The target was the DNA binding domain-containing protein, excisionase family, from Pseudomonas abietaniphila: MSQPQPVTPLALGIDDAATAIGVARSALYAIVARGEIESFKLGKRRLILVKNLDAYINRVAKEGAR

The starting binder was a nanobody (VHH) of 122 residues: EVQLQASGGGFVQPGGSLRLSCAASGSLSSINIVGWFRQAPGKEREFVSAINLKSLGLSYYADSVKGRFTISRDNSKNTVYLQMNSLRAEDTATYYCAPMRDRGGRVSFAYWGQGTQVTVSS

Co-folded model of the target and the binder:
């Protein structure tokens, strides 16, 4: 049962990334599939940089503000 | 259909503090992220801060407010707060809160209620 420490990791797996931005896992897959959040592979795992999650939330917020 | 209402605005001197409240008309359990926005006269609405209600409680801030504003929620889970410290004249605006909605991977902030006025002036 290995869990991340409270320190924010540099990258998250899909499940953790979806949780971090408060969307369903399937919604995050759709977002990634559309290229709205960059991801990369590390071995078999698909990861997303935490900075890219933050950028996405900021972008959604700015678009909603207009 | 949950509505959010911002309150707690007022008149304050530069360097002062205010705490805004964002109260839900129903349970916050259906809302993943709440965002604070502001709009000054003649300007577009801009993002201020947001909080994730469902997981690690991650918080997001616009660069212009980092270190001065803190977003949080209370234990009742029906109210989100924006603590604003070290206020400046440029923070003068109507402040709104809104939920982020996820519709099949299309996310947006919607259901804007009435805002609360914050005025920072000598």
């Amino acid at each position: 049962m290995s869990q991340p420490q409270p320190v924010t990791p540099l990258a998250l797996g899909i499940d953790d990334a979806a949780t971090a931005i408060g969307v369903a896992r399937s919604a995050l897959y759709a977002i990634v599939a559309r290229g709205e959040i960059e991801s990369f592979k590390l071995g078999k795992r698909r990861l997303i940089l935490v900075k890219n999650l933050d950028a996405y939330i900021n972008r959604v917020a700015k678009e909603g503000a207009r | 259909e949950v509505q959010l209402q911002a309150s707690g605005g007022g008149f304050v001197q530069p360097g002062g503090s205010l705490r805004l409240s964002c109260a839900a008309s129903g349970s916050l359990s259906s809302i993943n992220i709440v965002g604070w926005f502001r709009q000054a006269p003649g300007k577009e609405r801009e993002f201020v801060s947001a909080i994730n209600l469902k997981s690690l409680g991650l918080s997001y801030y616009a660069d212009s407010v980092k270190g001065r504003f803190t977003i949080s929620r209370d234990n009742s889970k029906n109210t989100v707060y924006l603590q604003m410290n070290s206020l400046r004249a440029e923070d003068t605006a109507t402040y709104y809160c809104a939920p982020m909605r996820d519709r099949g991977g299309r996310v947006s902030f919607a259901y804007w209620g009435q805002g609360t006025q914050v005025t920072v002036s000598s």

The site was largely helical. It spanned target residues Asp16 to Ile21 and Val50 to Ala65, with Arg34 also in a helix, Leu12 in a strand, and Gly22, Val23, Glu36 and Arg66 in loops. Every structure and effect on binding described here came from a predictive model, and none was measured. Numbering is sequential along each chain and follows no antibody scheme. All mutations were made in the nanobody, and each variant was compared with the parent sequence, meaning the best design up to that point.

## Variant 1: Arg101Ser

Arg101Ser replaced a long, positively charged CDR3 side chain with a small polar one. The model could not place the starting nanobody reliably, so Arg101 had no known partners. The variant ranked about level with the parent sequence. Its placement remained uncertain, and the mutation was not kept.

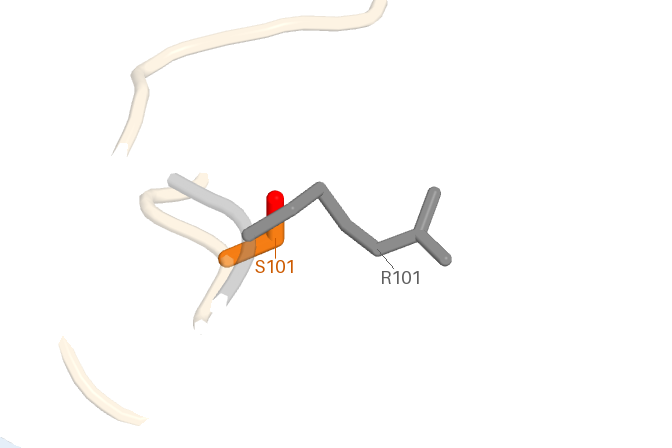
Arg101Ser, with no target residue near enough to draw; in the close-ups the old side chain is gray, the new one orange and target residues blue. Throughout, dashed lines are the polar contacts of just the one model drawn; the text goes by what most predictions agree on, which may be fewer bonds.

## Variant 2: Asp102Tyr/Gly104Asn

Asp102Tyr/Gly104Asn exchanged an acid for an aromatic ring and added an amide, at CDR3 positions without established contacts. Predicted affinity was essentially unchanged. No dependable binding mode emerged, and the parent sequence stood.

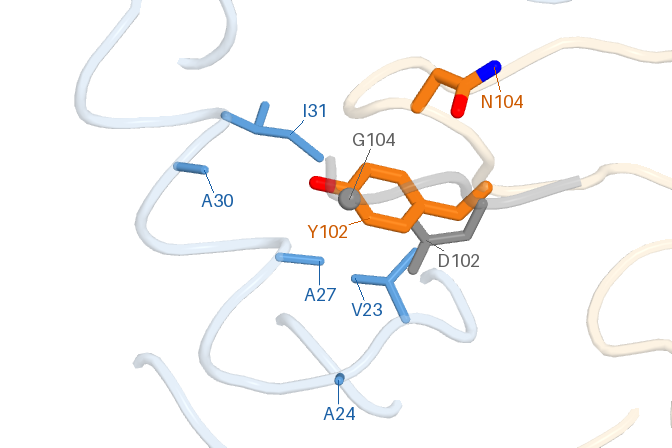
Asp102Tyr/Gly104Asn with target Val23, Ala24, Ala27, Ala30 and Ile31.

## Variant 3: Arg106Lys

Arg106Lys preserved the positive charge of another CDR3 residue whose partners were unknown. It scored on a par with the parent sequence and was set aside. This conservative exchange left the nanobody's position unresolved.

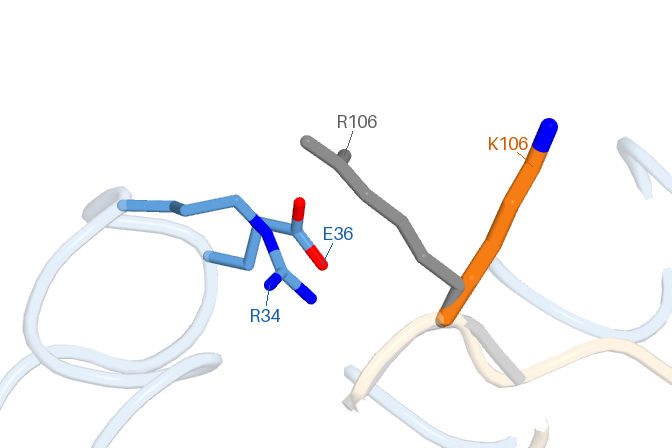
Arg106Lys with target Arg34 and Glu36.

## Variant 4: Gly105Trp

Gly105Trp put the largest side chain on a CDR3 glycine with no assignable contacts. The mutation was predicted to diminish binding and was dropped. With neither complex reliably modelled, contacts could not explain the decline.

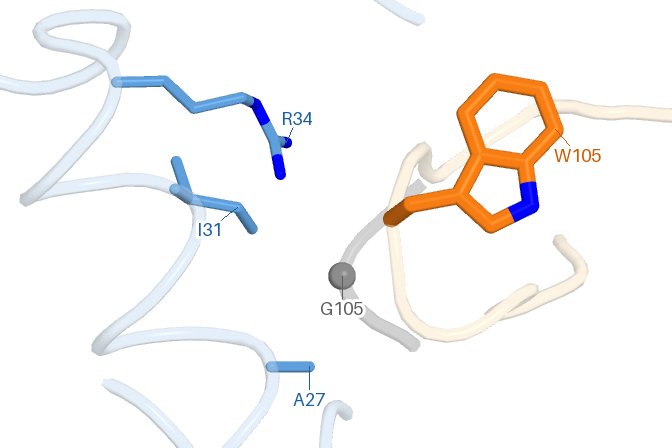
Gly105Trp with target Ala27, Ile31 and Arg34.

## Variant 5: Asn52Trp/Ser55Thr

Asn52Trp/Ser55Thr enlarged two polar CDR2 residues, neither with a defined partner. The pair ranked lower and was discarded. The arrangement of the chains stayed uncertain, leaving the cause unknown.

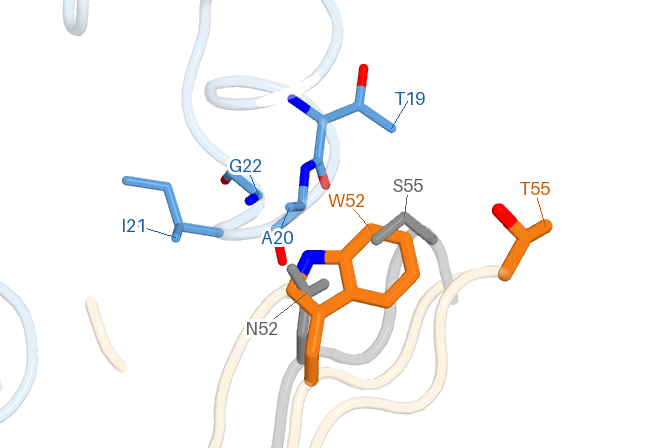
Asn52Trp/Ser55Thr with target Thr19, Ala20, Ile21 and Gly22.

## Variant 6: Asp102Ile

Asp102Ile replaced the CDR3 acid, which had no established contacts, with a branched hydrocarbon. Predicted affinity was far higher, and this variant became the parent sequence. The nanobody now adopted a defined orientation, with Ile102 resting against target Ile21, Val23, Tyr56 and Val60. Burying aspartate among these hydrophobic residues would cost it its hydration, whereas isoleucine could shield them from water. Shape probably mattered too, since tyrosine had brought no gain here, albeit alongside Gly104Asn.

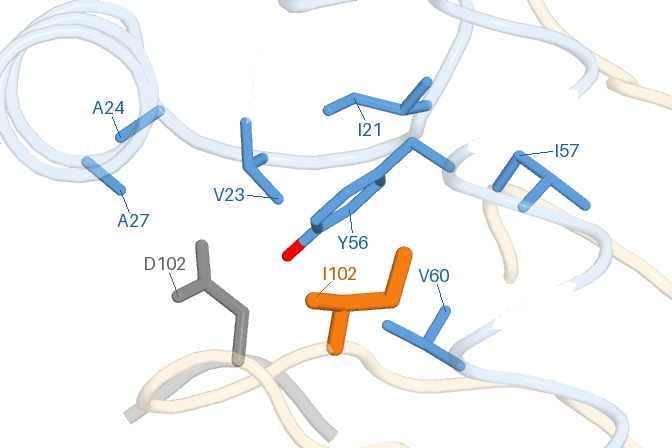
Asp102Ile with target Ile21, Val23, Tyr56, Ile57 and Val60.

## Variant 7: Leu56Pro

Leu56Pro altered a CDR2 residue that lay against target Leu12. The variant scored below the parent sequence and was not adopted. Pro56 made no consistent contact with the target, suggesting that in this sequence the short ring could not replace leucine's hydrophobic reach.

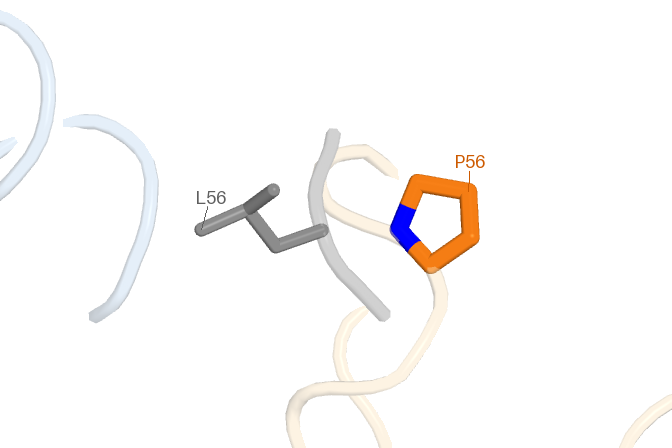
Leu56Pro, with the old binder laid onto the new pose and no target residue near enough to draw.

## Variant 8: Ile102Met

Ile102Met changed the residue seated among target Ile21, Val23, Tyr56 and Val60. It was predicted to destabilize the complex greatly, so isoleucine stayed. The defined orientation disappeared. Hydrophobicity alone was apparently insufficient, and the longer, more flexible methionine may have fitted the patch less snugly.

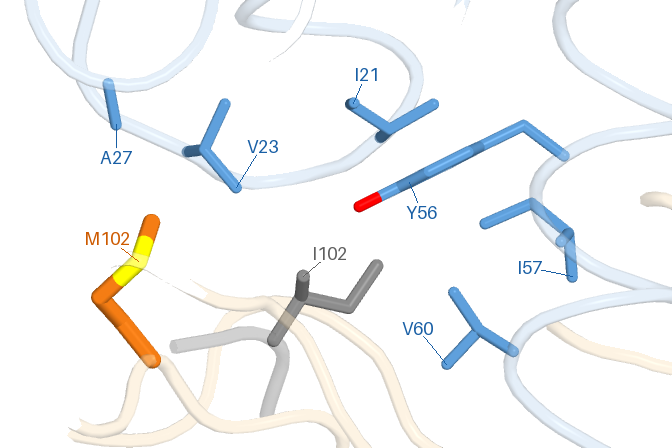
Ile102Met with target Ile21, Val23, Tyr56, Ile57 and Val60.

## Variant 9: Ile33Lys/Gly105Ala

In Ile33Lys/Gly105Ala, the CDR1 isoleucine had contacted target Ile21, while the glycine had grazed target Arg34, Glu36, Tyr56 and Val60. The variant ranked far lower and was rejected. It could no longer be placed with confidence. A charge beside target Ile21 or a methyl group in a confined turn could each have been responsible.

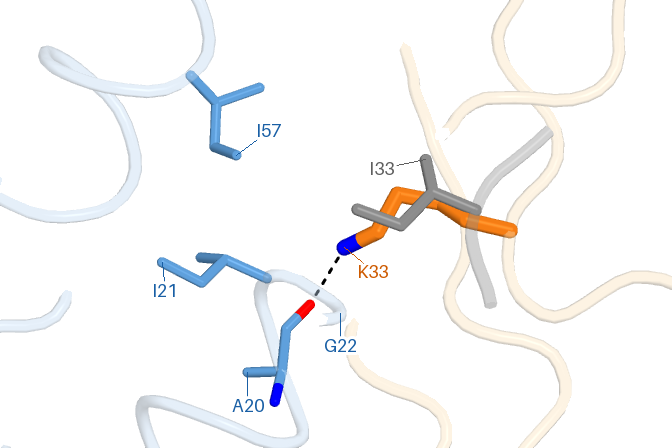
Ile33Lys with target Ala20, Ile21, Gly22 and Ile57.

## Variant 10: Asn32Val/Gly104Arg

Asn32Val/Gly104Arg changed a CDR1 residue lying against target Gly22 and a CDR3 residue that brushed target Arg34. Predicted affinity was lower, and neither mutation was retained. Val32 only skimmed target Gly22, and Arg104 found no lasting partner. A poorer fit against the target loop or repulsion between the arginines may have contributed.

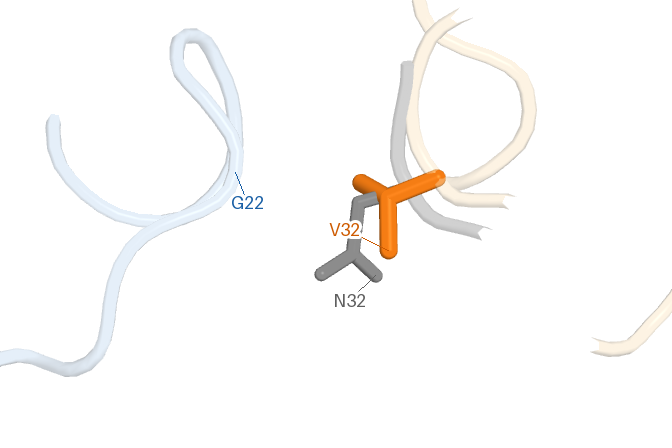
Asn32Val with target Gly22.

## Variant 11: Gly105Asp

Gly105Asp introduced an acid where glycine had lightly contacted target Arg34, Glu36, Tyr56 and Val60. The mutation was predicted to diminish binding sharply and was discarded. The binding mode became uncertain, although target Arg34 offered an opposite charge. Repulsion from target Glu36, crowding or the loss of glycine's backbone freedom could account for this.

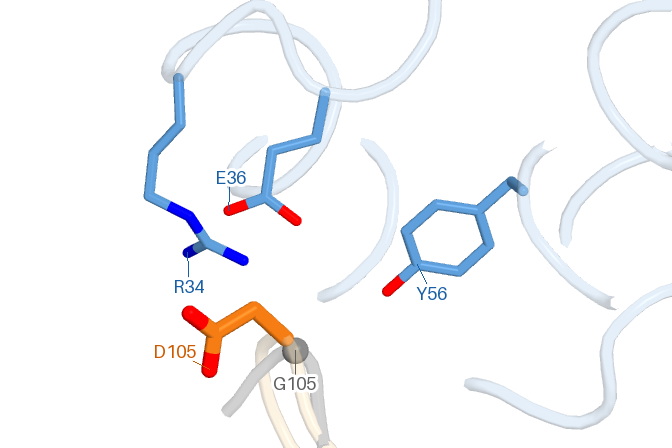
Gly105Asp with target Arg34, Glu36 and Tyr56.

## Variant 12: Asn32Phe

Asn32Phe substituted an aromatic ring for the amide next to target Gly22. It scored far below the parent sequence, which was kept. No reliable complex was obtained. A glycine presents mostly backbone, which plausibly suited a small polar neighbour better than a hydrophobic one.

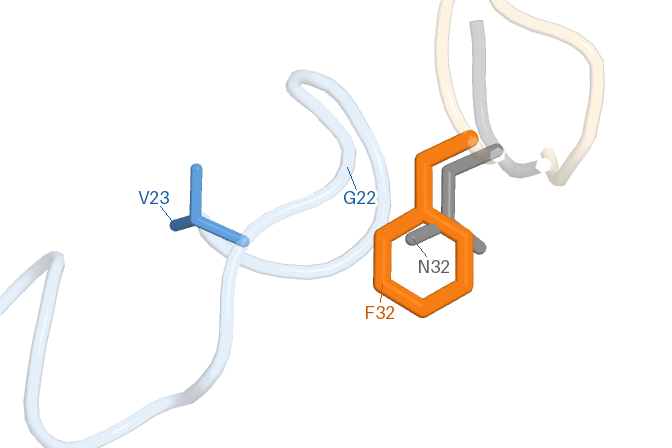
Asn32Phe with target Gly22 and Val23.

## Variant 13: Asn52Ile/Ser55Thr

Asn52Ile/Ser55Thr altered two CDR2 contacts. Asn52 had hydrogen-bonded to the backbone of target Thr19 and Ala20 and rested on the latter, while Ser55 lay against target Thr19. The pair was predicted to destabilize the complex severely and was dropped. The model lost its settled orientation. Isoleucine's side chain cannot form hydrogen bonds, which offered a likely cause, although Ser55Thr may have shared in the effect.

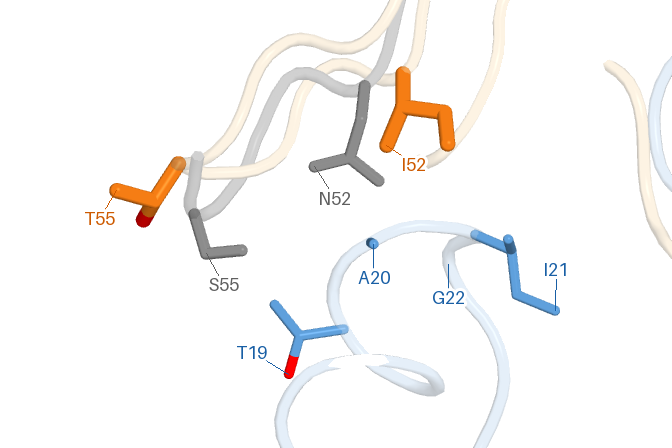
Asn52Ile/Ser55Thr with target Thr19, Ala20, Ile21 and Gly22.

## Variant 14: Leu58Tyr

Leu58Tyr enlarged a CDR2 residue that touched target Thr8. The variant ranked much lower and was not kept. Tyr58 reached target Thr8, Leu12 and Ala20. Elsewhere, nanobody Phe47 gained contact with target Lys62, while nanobody Met100 lost target Ala61. The added contacts did not explain the decline, but the ring may have nudged the nanobody into a poorer overall fit.

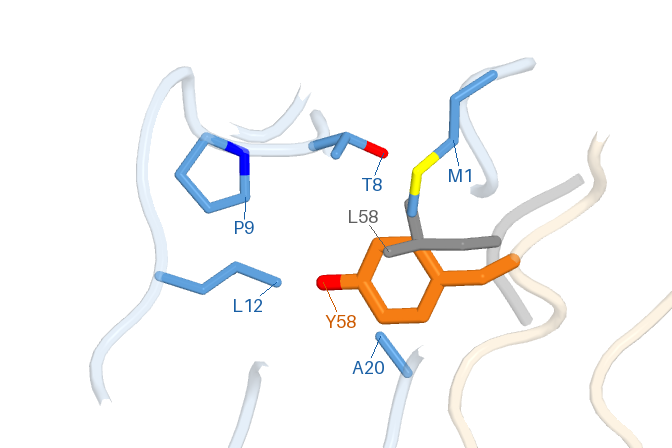
Leu58Tyr with target Met1, Thr8, Pro9, Leu12 and Ala20.

## Variant 15: Asn52Arg/Leu58Gln

Asn52Arg/Leu58Gln replaced both the asparagine bonded to the backbone of target Thr19 and Ala20 and the leucine beside target Thr8. Predicted affinity was far lower, so the parent sequence remained. The complex became ill-defined. Arginine may have been too long to reproduce the hydrogen bonds, or glutamine too polar for leucine's place.

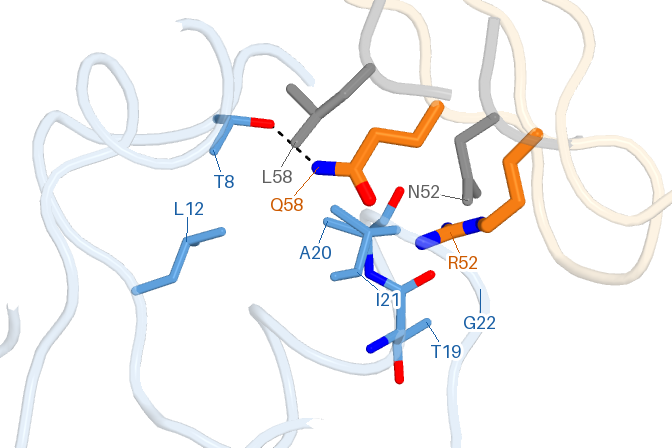
Asn52Arg/Leu58Gln with target Thr8, Leu12, Thr19, Ala20, Ile21 and Gly22.

## Variant 16: Gly105Val

Gly105Val added an uncharged, branched side chain at the glycine skirting target Arg34, Glu36, Tyr56 and Val60. It scored well below the parent sequence, a large drop, and was rejected. The nanobody again lacked a dependable position. Since valine and aspartate had fared alike, limited room or a need for glycine's backbone angles seemed more likely than charge alone.

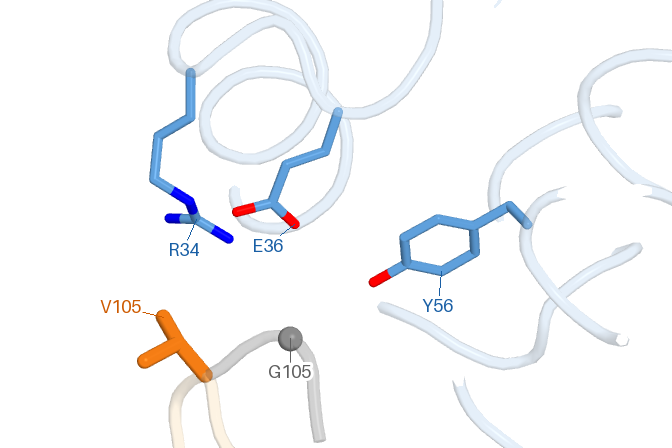
Gly105Val, with the variant laid onto the earlier design's pose, near target Arg34, Glu36 and Tyr56.

## Variant 17: Ile33Ser/Ser55Asn

Ile33Ser/Ser55Asn changed the residues in contact with target Ile21 and Thr19, respectively. The combination was predicted to diminish binding greatly and was abandoned. Its placement was unreliable. Serine, like lysine before it, may have left target Ile21 without a hydrophobic partner, but neither had been tested alone.

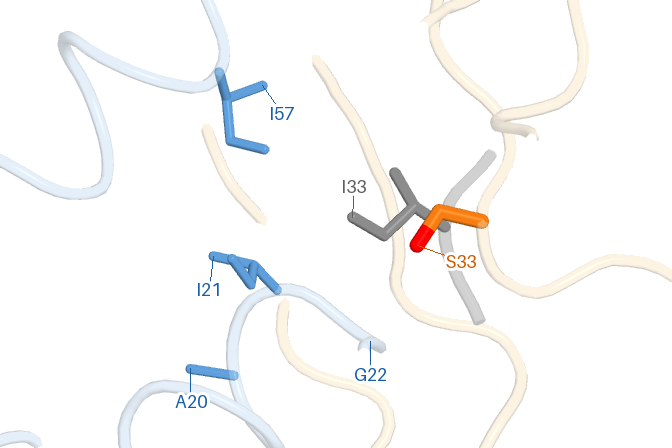
Ile33Ser with target Ala20, Ile21, Gly22 and Ile57.

## Variant 18: Leu58Trp

Leu58Trp placed a double ring at the CDR2 position next to target Thr8. This variant ranked far lower, and leucine was retained. The model could not settle on a binding mode. Together with the tyrosine result, this suggested that the position accommodated aromatic bulk poorly.

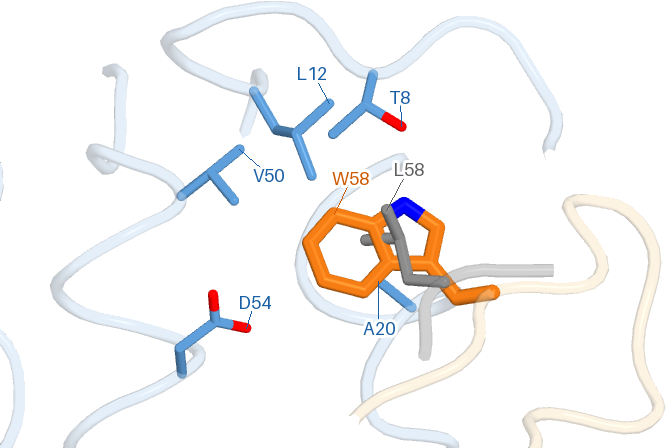
Leu58Trp with target Thr8, Leu12, Ala20, Val50 and Asp54.

## Variant 19: Ile33Leu/Leu56Pro

Ile33Leu/Leu56Pro reshaped the hydrophobic residues that contacted target Ile21 and Leu12, respectively. The pair was predicted to stabilize the complex, and both mutations were carried forward. Leu33 still met target Ile21, and Pro56 now lay against target Leu12, Asp16 and Thr19. Nanobody Leu58 moved from target Thr8 to Ala20 and Val50, while nanobody Asn52 gave up its hydrogen bond to target Ala20.

Because Leu56Pro alone had ranked lower, its effect depended on position 33 or was outweighed by the change there. The different branching of Leu33 may have let CDR2 settle against the target, although Ile33Leu was never tested alone.

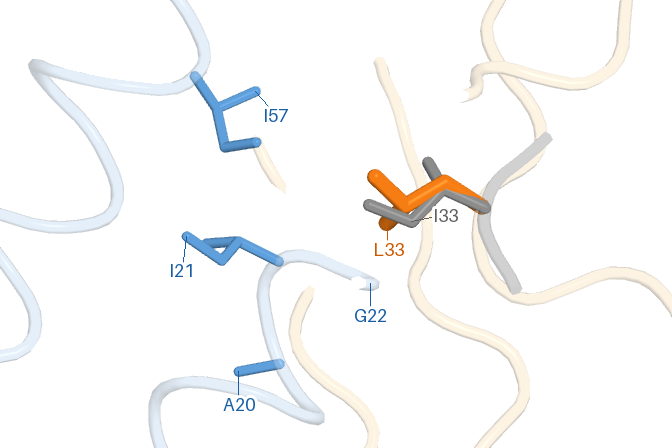
Ile33Leu with target Ala20, Ile21, Gly22 and Ile57.

## The resulting design

The best design overall carried Ile33Leu/Leu56Pro/Asp102Ile: EVQLQASGGGFVQPGGSLRLSCAASGSLSSINLVGWFRQAPGKEREFVSAINLKSPGLSYYADSVKGRFTISRDNSKNTVYLQMNSLRAEDTATYYCAPMRIRGGRVSFAYWGQGTQVTVSS

It ranked far higher than the starting nanobody, although its predicted interface was only moderately confident.

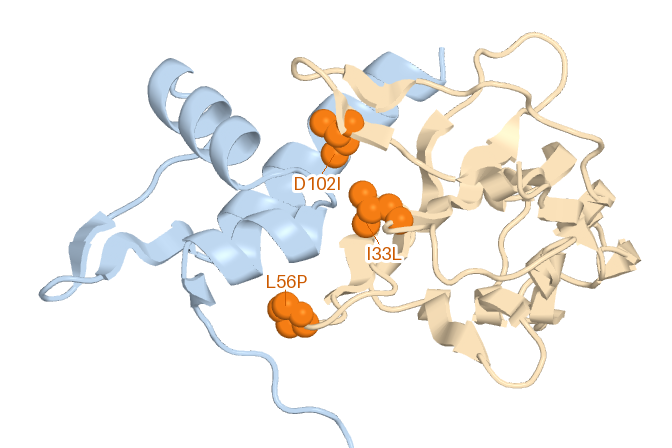
The whole final complex, with the target pale blue, the binder pale orange and the side chains that differ from the start as orange spheres.

## What the target wants from a binder

The predictions favored, above all, a compact, branched hydrophobic residue at nanobody position 102, facing target Ile21, Val23 and Tyr56. Isoleucine served where aspartate and methionine did not. They also favored aliphatic residues at nanobody position 33, against target Ile21, and position 58, against target Ala20 and Val50. Proline at nanobody position 56 was favored only in company with Leu33.

Where the target exposed its backbone, the preferred partners were small and polar: nanobody Asn32 beside target Gly22, and nanobody Asn52 hydrogen-bonded to target Thr19.

Residues that were never varied completed the modelled interface. Nanobody Phe37, Phe47, Val107, Phe109 and Trp112 covered the target helix from Asn58 to Ala65, and nanobody Tyr60 hydrogen-bonded to the backbone of target Ala20. Salt bridges joined nanobody Glu44 to target Arg66 and nanobody Lys66 to target Asp54.

In the nanobody, the predictions argued against aromatic rings at positions 32 and 58 and against replacing Gly105. Less firmly, because the evidence came from paired mutations, they also disfavored polar or charged residues at position 33 and the replacement of Asn52.